How does an antibody grip a surface crowded with positive charge? This site on a MarR family transcriptional regulator from Pseudomonadota presents arginines and lysines, among them Arg27, Arg30, Lys31 and Lys101, interspersed with greasy and aromatic residues such as Tyr8, Leu24 and Tyr25. Charged groups give up contact with water when buried, so a binder has to compensate them while also fitting the nonpolar patches.

The target sequence is: MFTVQRIYAYRPDPEQTAVFIDRLYPRGIRKEVFATALWLKDITPSANLRRWYHENPAEHFDGFVSRYHEELHGDTEQTAIRQLLELERQHGSILLLTAVKDPHHSHVSALEQFLGTSFEYRD

The starting antibody Fv, heavy and light variable domains, is: VH: EVKLEESGGGLVQPGGSMKLSCVASGITFSDYLTSWVRQSPEKGLEWVAEIRNKELGYATHYAASVKGRFTISRDDSKSSVYLQMNNLRPEDTGIYYCTTLEIGDMLEYYWGQGTSLTVSS VL: DIVLTQSPASLAVSLGQRATISCRASESASGPGDVYTNWFQQRPGQPPKLLIYADDFLHSGVPARFSGSGSGTDFSLNIHPMEEDDTAMYFCQQLSGDSQTFGGGTKLEIK

The predicted pose of the binder on its target:
């Protein structure tokens, strides 16, 4: 089971496996807090794809999702996906952390679609 | 269109006080960290202070050169950030820029046009 | 405090050639996950404009002829090919933990 939360509301819990799925370190999060989560950087969209998307987010989102799904088939990305799924198998529940303002319309929701599973989005 | 408009600069004597204001439009201001950066011919660009947003507890940070003399604050209901400057010195002279930084999936990093401060007798 | 040293202070480059501007930090400011090196362009009479963020991410609307690279204490901005519109001041910046630092700037102009 995957739950999505903004990292700014995150409070470390030793009983909770947390995985950070953004490419950039979230400014303002202390190193001690960030160190309690696994940074799964290889699952994130490429820099070029993110730049293209941000040039026109409203018109580019569908193309962004398609291109991100193509990237997720790469060797590096597949290794990251296998790592994430193994953590879920081992722990049953994974907290996905992101700095994204709207996770429902982002690489987070695109990853959800690719995995073919439902994420629970925490307020 | 994102706009940051600074105001409150001018001429002040050494030891005096001044308050700068910056009003943001075209963004959801409460999602942004905000800073003051100054520029002078002698020192170039110099960071002055940062105030974080509500999610980060409105935490403040100051450059060593201004700590204890300057106070940064914000009012999210007015989309505004302020810089109270006390005990001003000639070396505080420069153009003061308001900046905003959104900390989501991309850096949205905006700068104002600047307001001029001169500290001179 | 971290000091950012830019070099050269001034650089003249022929149209179509490569311009390289260096930025060196006096020490590695903080751990790998909490330091960002950004690059700004400042044209006369204008505020600084972001070109590169987080070491090598090209900002929206910036031409692909700009690129950033580096790690640790040594960072570079590359412009290739050089165009007339690139005449400006260029600054590096580091965002680290609870502070920010700027380099001294590099004046870039057409030879």
């Amino acid at each position: 089971m995957f739950t999505v939360q903004r990292i700014y509301a995150y409070r470390p819990d030793p009983e909770q496996t947390a995985v950070f799925i953004d490419r950039l370190y979230p400014r303002g999060i202390r190193k001690e807090v960030f160190a309690t989560a696994l940074w799964l950087k290889d699952i994130t969209p490429s820099a070029n794809l993110r730049r293209w998307y941000h040039e026109n987010p409203a018109e580019h989102f569908d193309g962004f999702v398609s291109r991100y799904h193509e990237e997720l088939h790469g060797d590096t990305e597949q290794t990251a996906i296998r790592q994430l799924l193994e953590l879920e198998r081992q722990h049953g529940s994974i907290l996905l952390l992101t700095a994204v303002k709207d996770p429902h319309h982002s690489h987070v929701s695109a990853l959800e679609q690719f995995l073919g599973t439902s994420f629970e989005y925490r307020d | 269109e994102v706009k940051l408009e600074e105001s409150g600069g001018g001429l002040v004597q050494p030891g005096g006080s001044m308050k700068l204001s910056c009003v943001a439009s075209g963004i959801t201001f409460s999602d942004y960290l905000t800073s003051w950066v100054r520029q002078s011919p002698e020192k170039g660009l110099e960071w002055v202070a940062e105030i974080r947003n509500k999610e980060l507890g409105y935490a403040t940070h100051y450059a060593a050169s201004v700590k204890g003399r300057f106070t940064i604050s914000r009012d999210d209901s007015k989309s505004s950030v302020y810089l109270q400057m006390n005990n001003l010195r000639p070396e505080d002279t420069g153009i003061y820029y308001c900046t905003t930084l959104e900390i989501g999936d991309m850096l949205e990093y905006y700068w104002g046009q600047g307001t001029s401060l001169t500290v001179s007798s | 405090d971290i000091v950012l040293t830019q070099s050269p202070a001034s650089l003249a480059v022929s149209l179509g050639q490569r311009a390289t501007i260096s930025c060196r930090a006096s020490e590695s400011a903080s751990g790998p996950g909490d330091v960002y090196t950004n690059w700004f362009q400042q044209r006369p009479g204008q505020p600084p404009k972001l070109l590169i963020y987080a070491d090598d991410f090209l900002h929206s609307g910036v031409p692909a002829r700009f690129s950033g690279s580096g790690s640790g204490t040594d960072f570079s901005l590359n412009i290739h090919p050089m165009e007339e519109d690139d005449t400006a001041m260029y600054f590096c910046q580091q965002l680290s933990g609870d502070s920010q630092t700027f380099g001294g700037g590099t004046k870039l102009e057409i030879k």

Residues are numbered sequentially along each chain, not by an antibody convention. Binder residues are labelled heavy or light, and all others belong to the target. Every structure and binding outcome here is predicted; none is measured. Each step is made on, and compared with, the best design so far, called the current lead.

The first step, light L58A, leaves predicted binding about the same. Light Leu58, in CDR-L2, rests against Arg51 on a target helix, and the much smaller alanine still reaches it. The extra bulk of leucine apparently adds little here. The starting design remains the current lead.

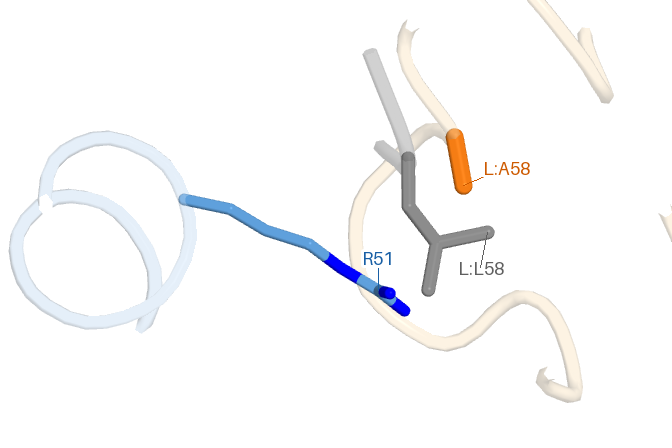
Light L58A beside Arg51, with the old side chain in gray, the new one in orange and target residues in blue. Each close-up shows one of several predicted models, with close polar atoms joined by dashes; only those that persist from model to model count as bonds in the text.

Heavy G104D is predicted to improve binding. The glycine in CDR-H3 only grazes Ala99, whereas the aspartate lies against Lys101, and nearby heavy Glu102 gains a salt bridge to that lysine. Heavy Ile103 also moves its backbone hydrogen bond from Tyr8 to Arg6. Acidic side chains gathered around a lysine are a plausible source of the gain, though a shift in the loop may contribute. The mutation joins the current lead.

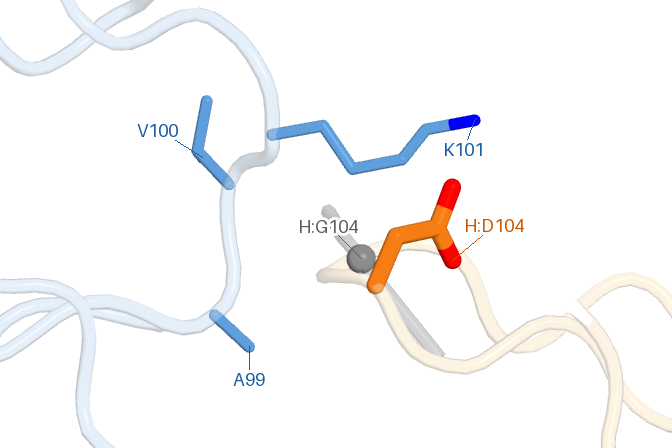
Heavy G104D with target residues Ala99, Val100 and Lys101.

With heavy M106V, predicted binding is essentially unchanged. The long CDR-H3 methionine touches both Arg50 and His54, while valine reaches only His54. Heavy Asp105 gains a hydrogen bond to His54 and light Phe57 settles against Arg50, which may make up for the shorter side chain. Methionine stays.

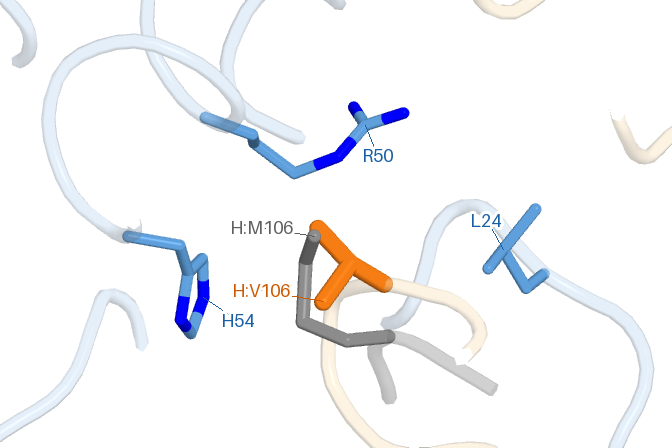
Heavy M106V with target residues Leu24, Arg50 and His54.

Heavy L56V underperforms in silico and is dropped. Both leucine and valine at this CDR-H2 position contact Tyr8. Heavy Ile103 loses its hold on Arg6 and Tyr8, but that also happens in the previous step without penalty, so the contacts offer no clear explanation. Valine, shorter and branched closer to the backbone, may simply fit the aromatic ring less well.

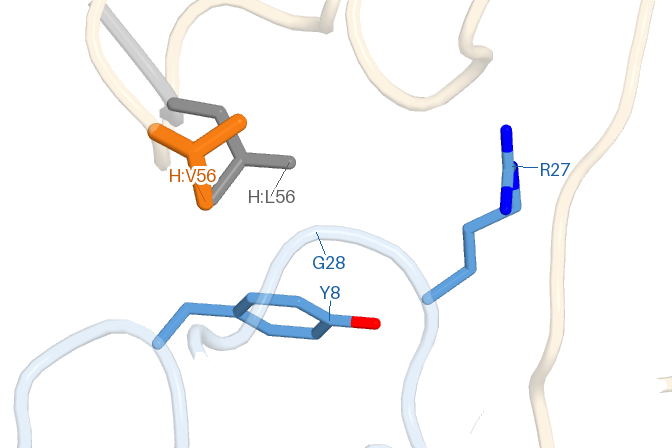
Heavy L56V with target residues Tyr8, Arg27 and Gly28.

The next step combines heavy E55Y with light G97E, and predicted binding is stronger. Heavy Glu55 in CDR-H2 forms a salt bridge with Arg6 and lies against Tyr8; tyrosine keeps only the Tyr8 contact. In CDR-L3, light Gly97 offers just a backbone hydrogen bond to Arg27. The glutamate instead forms a salt bridge with Arg30 and a hydrogen bond to the Lys31 backbone, although it comes close to the like-charged Glu32. Both the aromatic pairing and the new ion pair could help, and the step cannot separate them. Both mutations are carried forward.

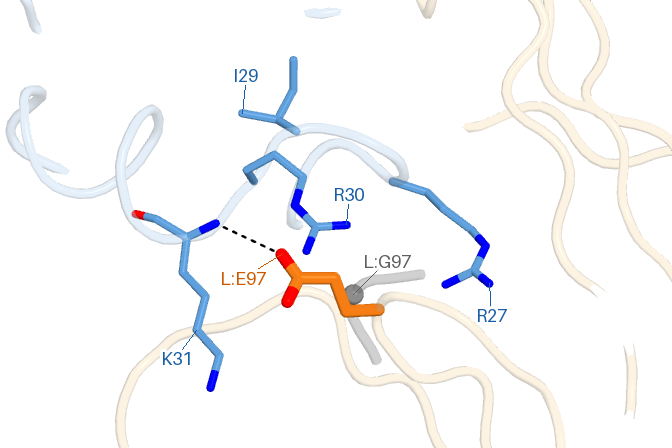
Light G97E with target residues Arg27, Ile29, Arg30 and Lys31.

Heavy L56Q is predicted to impair binding severely. In the current lead, the leucine sits against Tyr8 and Gly28. Glutamine leaves both and makes a hydrogen bond to the Arg27 backbone, while heavy Tyr55 also loses Tyr8 and light Asp34 swaps its salt bridge from Arg27 to Lys31. The hydrogen bond seems a poor trade for nonpolar cover over Tyr8, and leucine is retained.

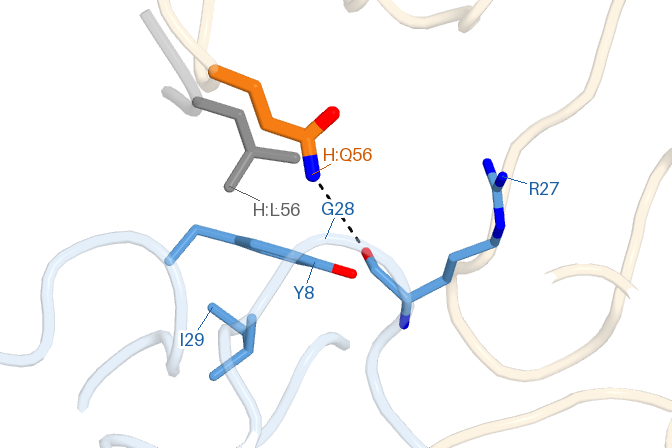
Heavy L56Q with target residues Tyr8, Arg27, Gly28 and Ile29.

Heavy D31E makes no clear difference in silico. The CDR-H1 aspartate forms a salt bridge with Lys101. Glutamate, one carbon longer, still touches Lys101 but pairs its charge with Arg6. One ion pair replaces another, which would account for the even result, and the current lead keeps aspartate.

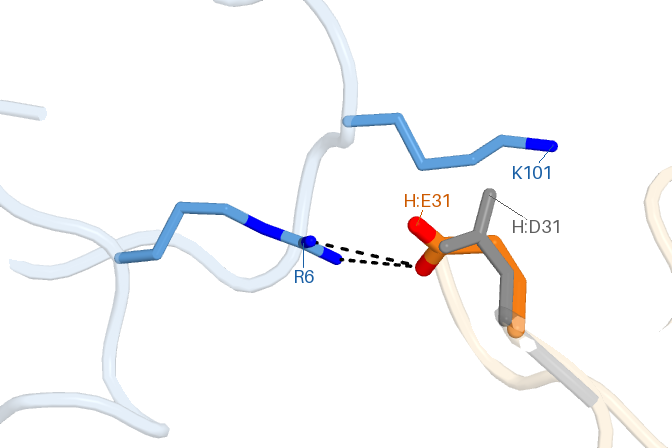
Heavy D31E with target residues Arg6 and Lys101.

Making light D34G and light E97L together is predicted to weaken binding sharply. Light Asp34, in CDR-L1, contacts Tyr25, forms a salt bridge with Arg27 and hydrogen-bonds to the Gly28 backbone; glycine merely brushes Tyr25. Leucine at light 97 still leans on Arg30 but cannot supply the salt bridge or the hydrogen bond to Lys31. Stripping two acids from the face of a basic loop is the likely cause, though the share of each is unknown. Neither mutation is kept.

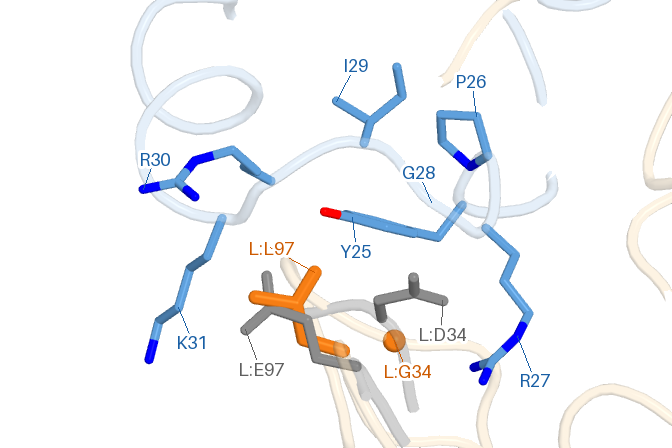
Light D34G and light E97L along the target stretch from Tyr25 to Lys31.

Predicted binding holds steady with heavy I103P. The CDR-H3 isoleucine lies against Leu24 and Arg27. Proline gives up Leu24 but stays on Arg27 and adds a hydrogen bond between their backbones. Further along the loop, heavy Met106 leaves His54 as heavy Leu107 arrives there. Gains and losses appear to cancel, and isoleucine stays.

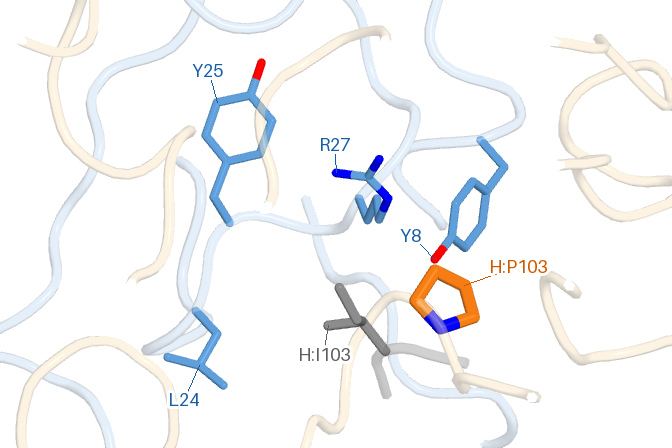
Heavy I103P with target residues Tyr8, Leu24, Tyr25 and Arg27.

Heavy E50Q is predicted to diminish binding greatly. Heavy Glu50 in CDR-H2 forms a salt bridge with Arg27, whereas glutamine makes no lasting contact with the target. Light Asp34 also abandons Arg27 for Lys31. Because glutamine has nearly the shape of glutamate without the charge, this is good evidence that the charge itself matters. The current lead keeps its glutamate.

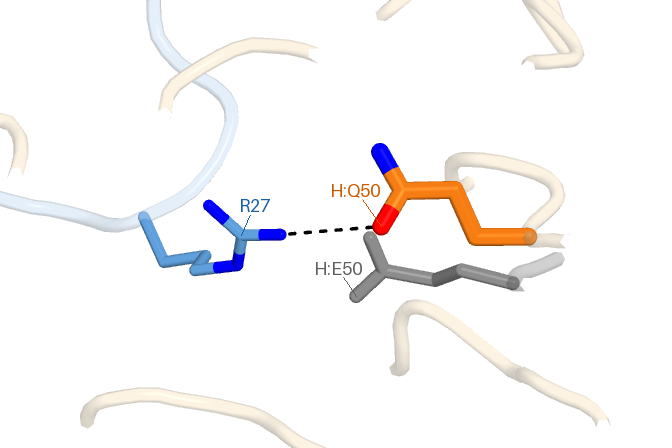
Heavy E50Q beside target residue Arg27.

The pair light Y53L and light F57W performs on a par with the current lead in silico. Light Tyr53, a framework residue, touches Leu24, and leucine loses that contact. Light Phe57 in CDR-L2 lies against Arg23, Leu24 and Arg50, while tryptophan only skims Ala47, Arg50 and Arg51. Since so much packing goes without a clear penalty, this edge of the interface may contribute little. The pair is not adopted.

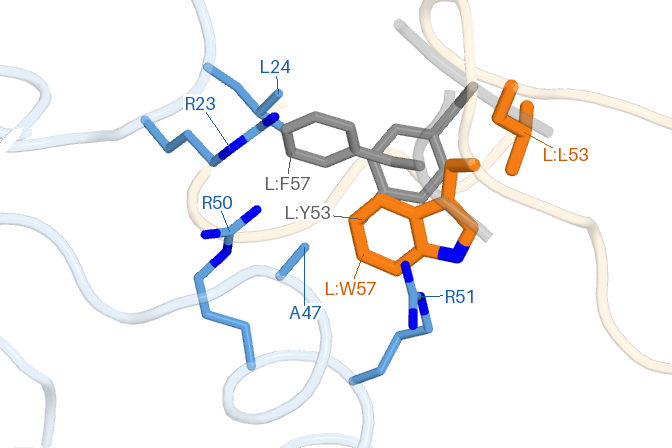
Light Y53L and light F57W with target residues Arg23, Leu24, Ala47, Arg50 and Arg51.

With heavy L56N, predicted binding is far weaker. Asparagine keeps the leucine's contact with Gly28 but loses Tyr8, and packing by heavy Asp31 and light Asp34 falls away elsewhere. Asparagine is close to leucine in size, so polarity is the likelier problem. Taken with valine and glutamine, this suggests the position needs both a nonpolar side chain and leucine's shape. Leucine stays.

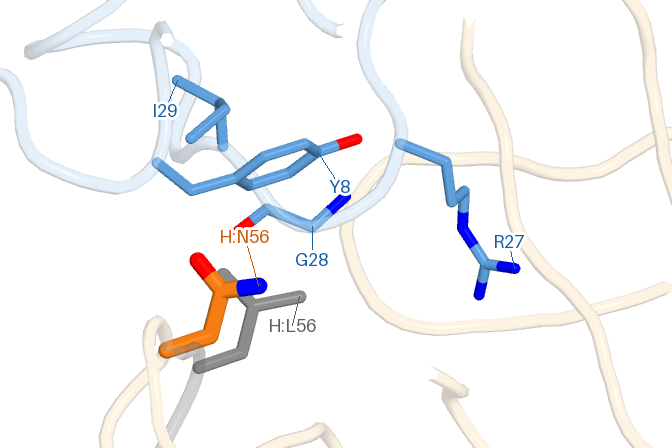
Heavy L56N with target residues Tyr8, Arg27, Gly28 and Ile29.

Light L58M neither raises nor lowers predicted binding appreciably. Methionine rests on Arg51 as leucine does, and the other contacts are undisturbed. As with alanine earlier, the position seems indifferent to side-chain shape, and the current lead is unchanged.

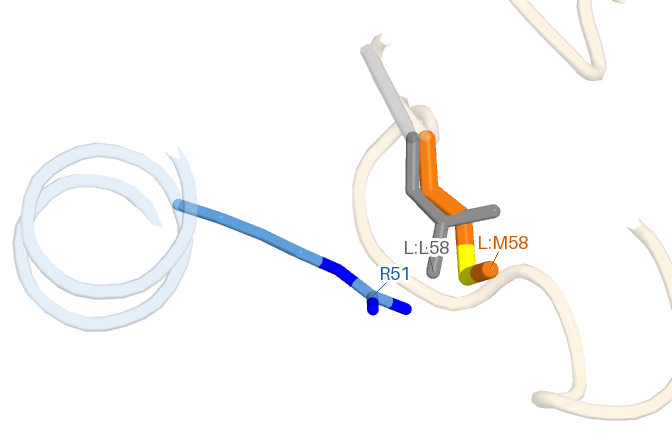
Light L58M beside target residue Arg51.

Together, light D55A and light L58S are predicted to boost binding. Neither aspartate nor alanine at light 55, in CDR-L2, has a stable target contact, and serine at light 58 retains only a glancing touch on Arg51. The gains lie elsewhere: light Tyr36 meets Leu24, light Glu97 meets Lys31, and the backbone of light Ser99 hydrogen-bonds to Arg27. Light Asp34, meanwhile, lets go of Arg27 and Gly28. The mutated residues' own contacts do not explain the result, which may reflect a resettling of the light chain. Both mutations enter the current lead.

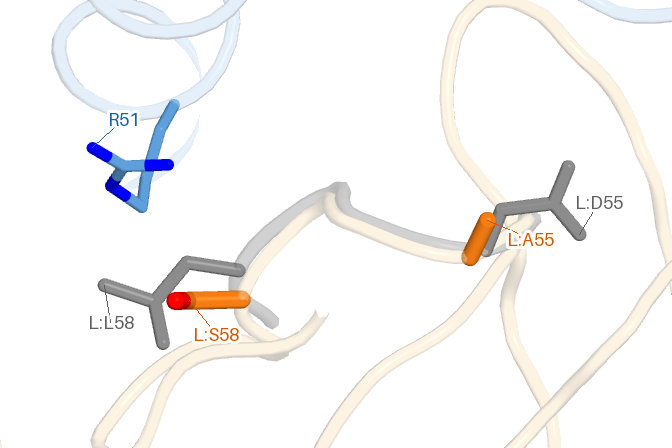
Light D55A and light L58S, shown with target residue Arg51.

Heavy R52W with light Y53L underperforms by a wide margin in silico. Heavy Arg52 in CDR-H2 sits near Arg27, an apparently unfavorable meeting of like charges, and tryptophan replaces this with a contact on Gly28. Leucine at light 53 again loses Leu24, as does light Phe57, and light Ser30 loses its hydrogen bond to Lys31. Light Y53L was tolerated in a different pairing, so suspicion falls on the bulky tryptophan, though it is not tested alone. Both are discarded.

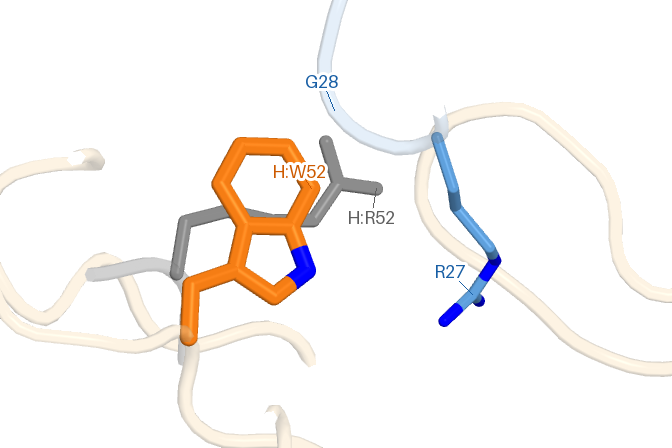
Heavy R52W with target residues Arg27 and Gly28.

Heavy L33V with light D34S leaves predicted binding roughly level. Heavy Leu33 in CDR-H1 lies against Arg27, which valine scarcely reaches. Light Asp34 now pairs with Lys31, and serine loses that salt bridge without finding another partner. Both contacts seem dispensable in this design. That hints that the earlier large loss owed more to light E97L than to light D34G, although the background and the replacement differ. Neither mutation is carried forward.

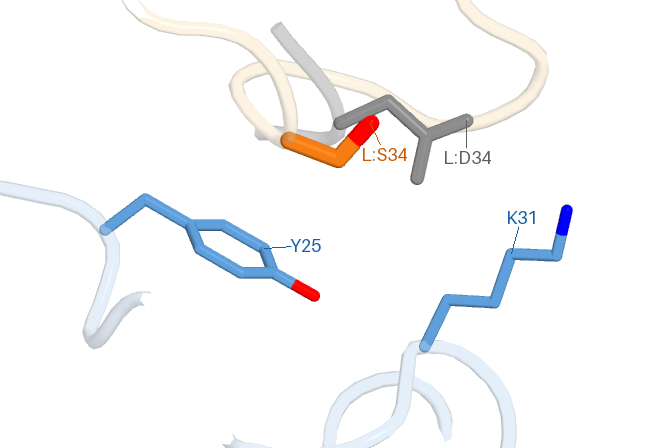
Light D34S with target residues Tyr25 and Lys31.

The best design overall is the lead formed by adding light D55A and L58S to heavy G104D, heavy E55Y and light G97E. Its predicted binding is far stronger than that of the starting antibody, and its interface is modelled with confidence.

Its sequence is: VH: EVKLEESGGGLVQPGGSMKLSCVASGITFSDYLTSWVRQSPEKGLEWVAEIRNKYLGYATHYAASVKGRFTISRDDSKSSVYLQMNNLRPEDTGIYYCTTLEIDDMLEYYWGQGTSLTVSS VL: DIVLTQSPASLAVSLGQRATISCRASESASGPGDVYTNWFQQRPGQPPKLLIYAADFSHSGVPARFSGSGSGTDFSLNIHPMEEDDTAMYFCQQLSEDSQTFGGGTKLEIK

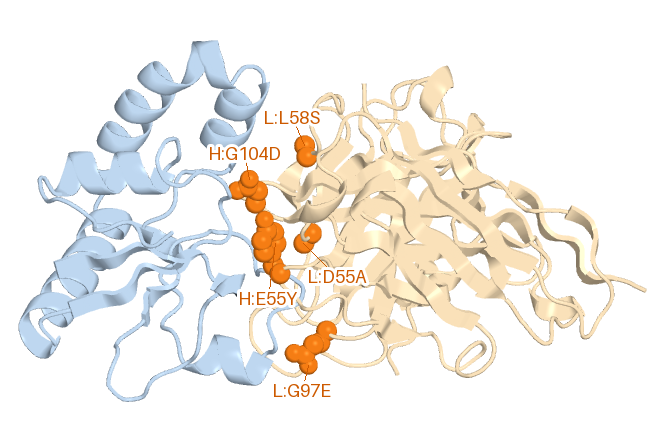
The final complex, with the target in pale blue, the binder in pale orange and side chains that differ from the start as orange spheres.

The predictions favor a binder that places acids against particular basic residues and covers Tyr8 with nonpolar side chains. The clearest preferences are glutamate at heavy 50, facing Arg27, and leucine at heavy 56, against Tyr8 and Gly28. Aspartate at heavy 104 is also favored, joining heavy Asp31 and Glu102 around Lys101. Glutamate at light 97, paired with Arg30, and tyrosine at heavy 55, beside Tyr8, are supported jointly, as are the small, uncharged residues at light 55 and 58.

There appears to be more freedom at heavy 31, 33, 103 and 106, and at light 34, 57 and 58, where some substitutions leave predicted binding level. The predictions argue against neutralizing heavy Glu50, shortening heavy Leu56 or making it polar, and removing the acids at light 34 and 97 together. They also caution against tryptophan at heavy 52, at least alongside light Y53L, even though it removes an apparent charge repulsion.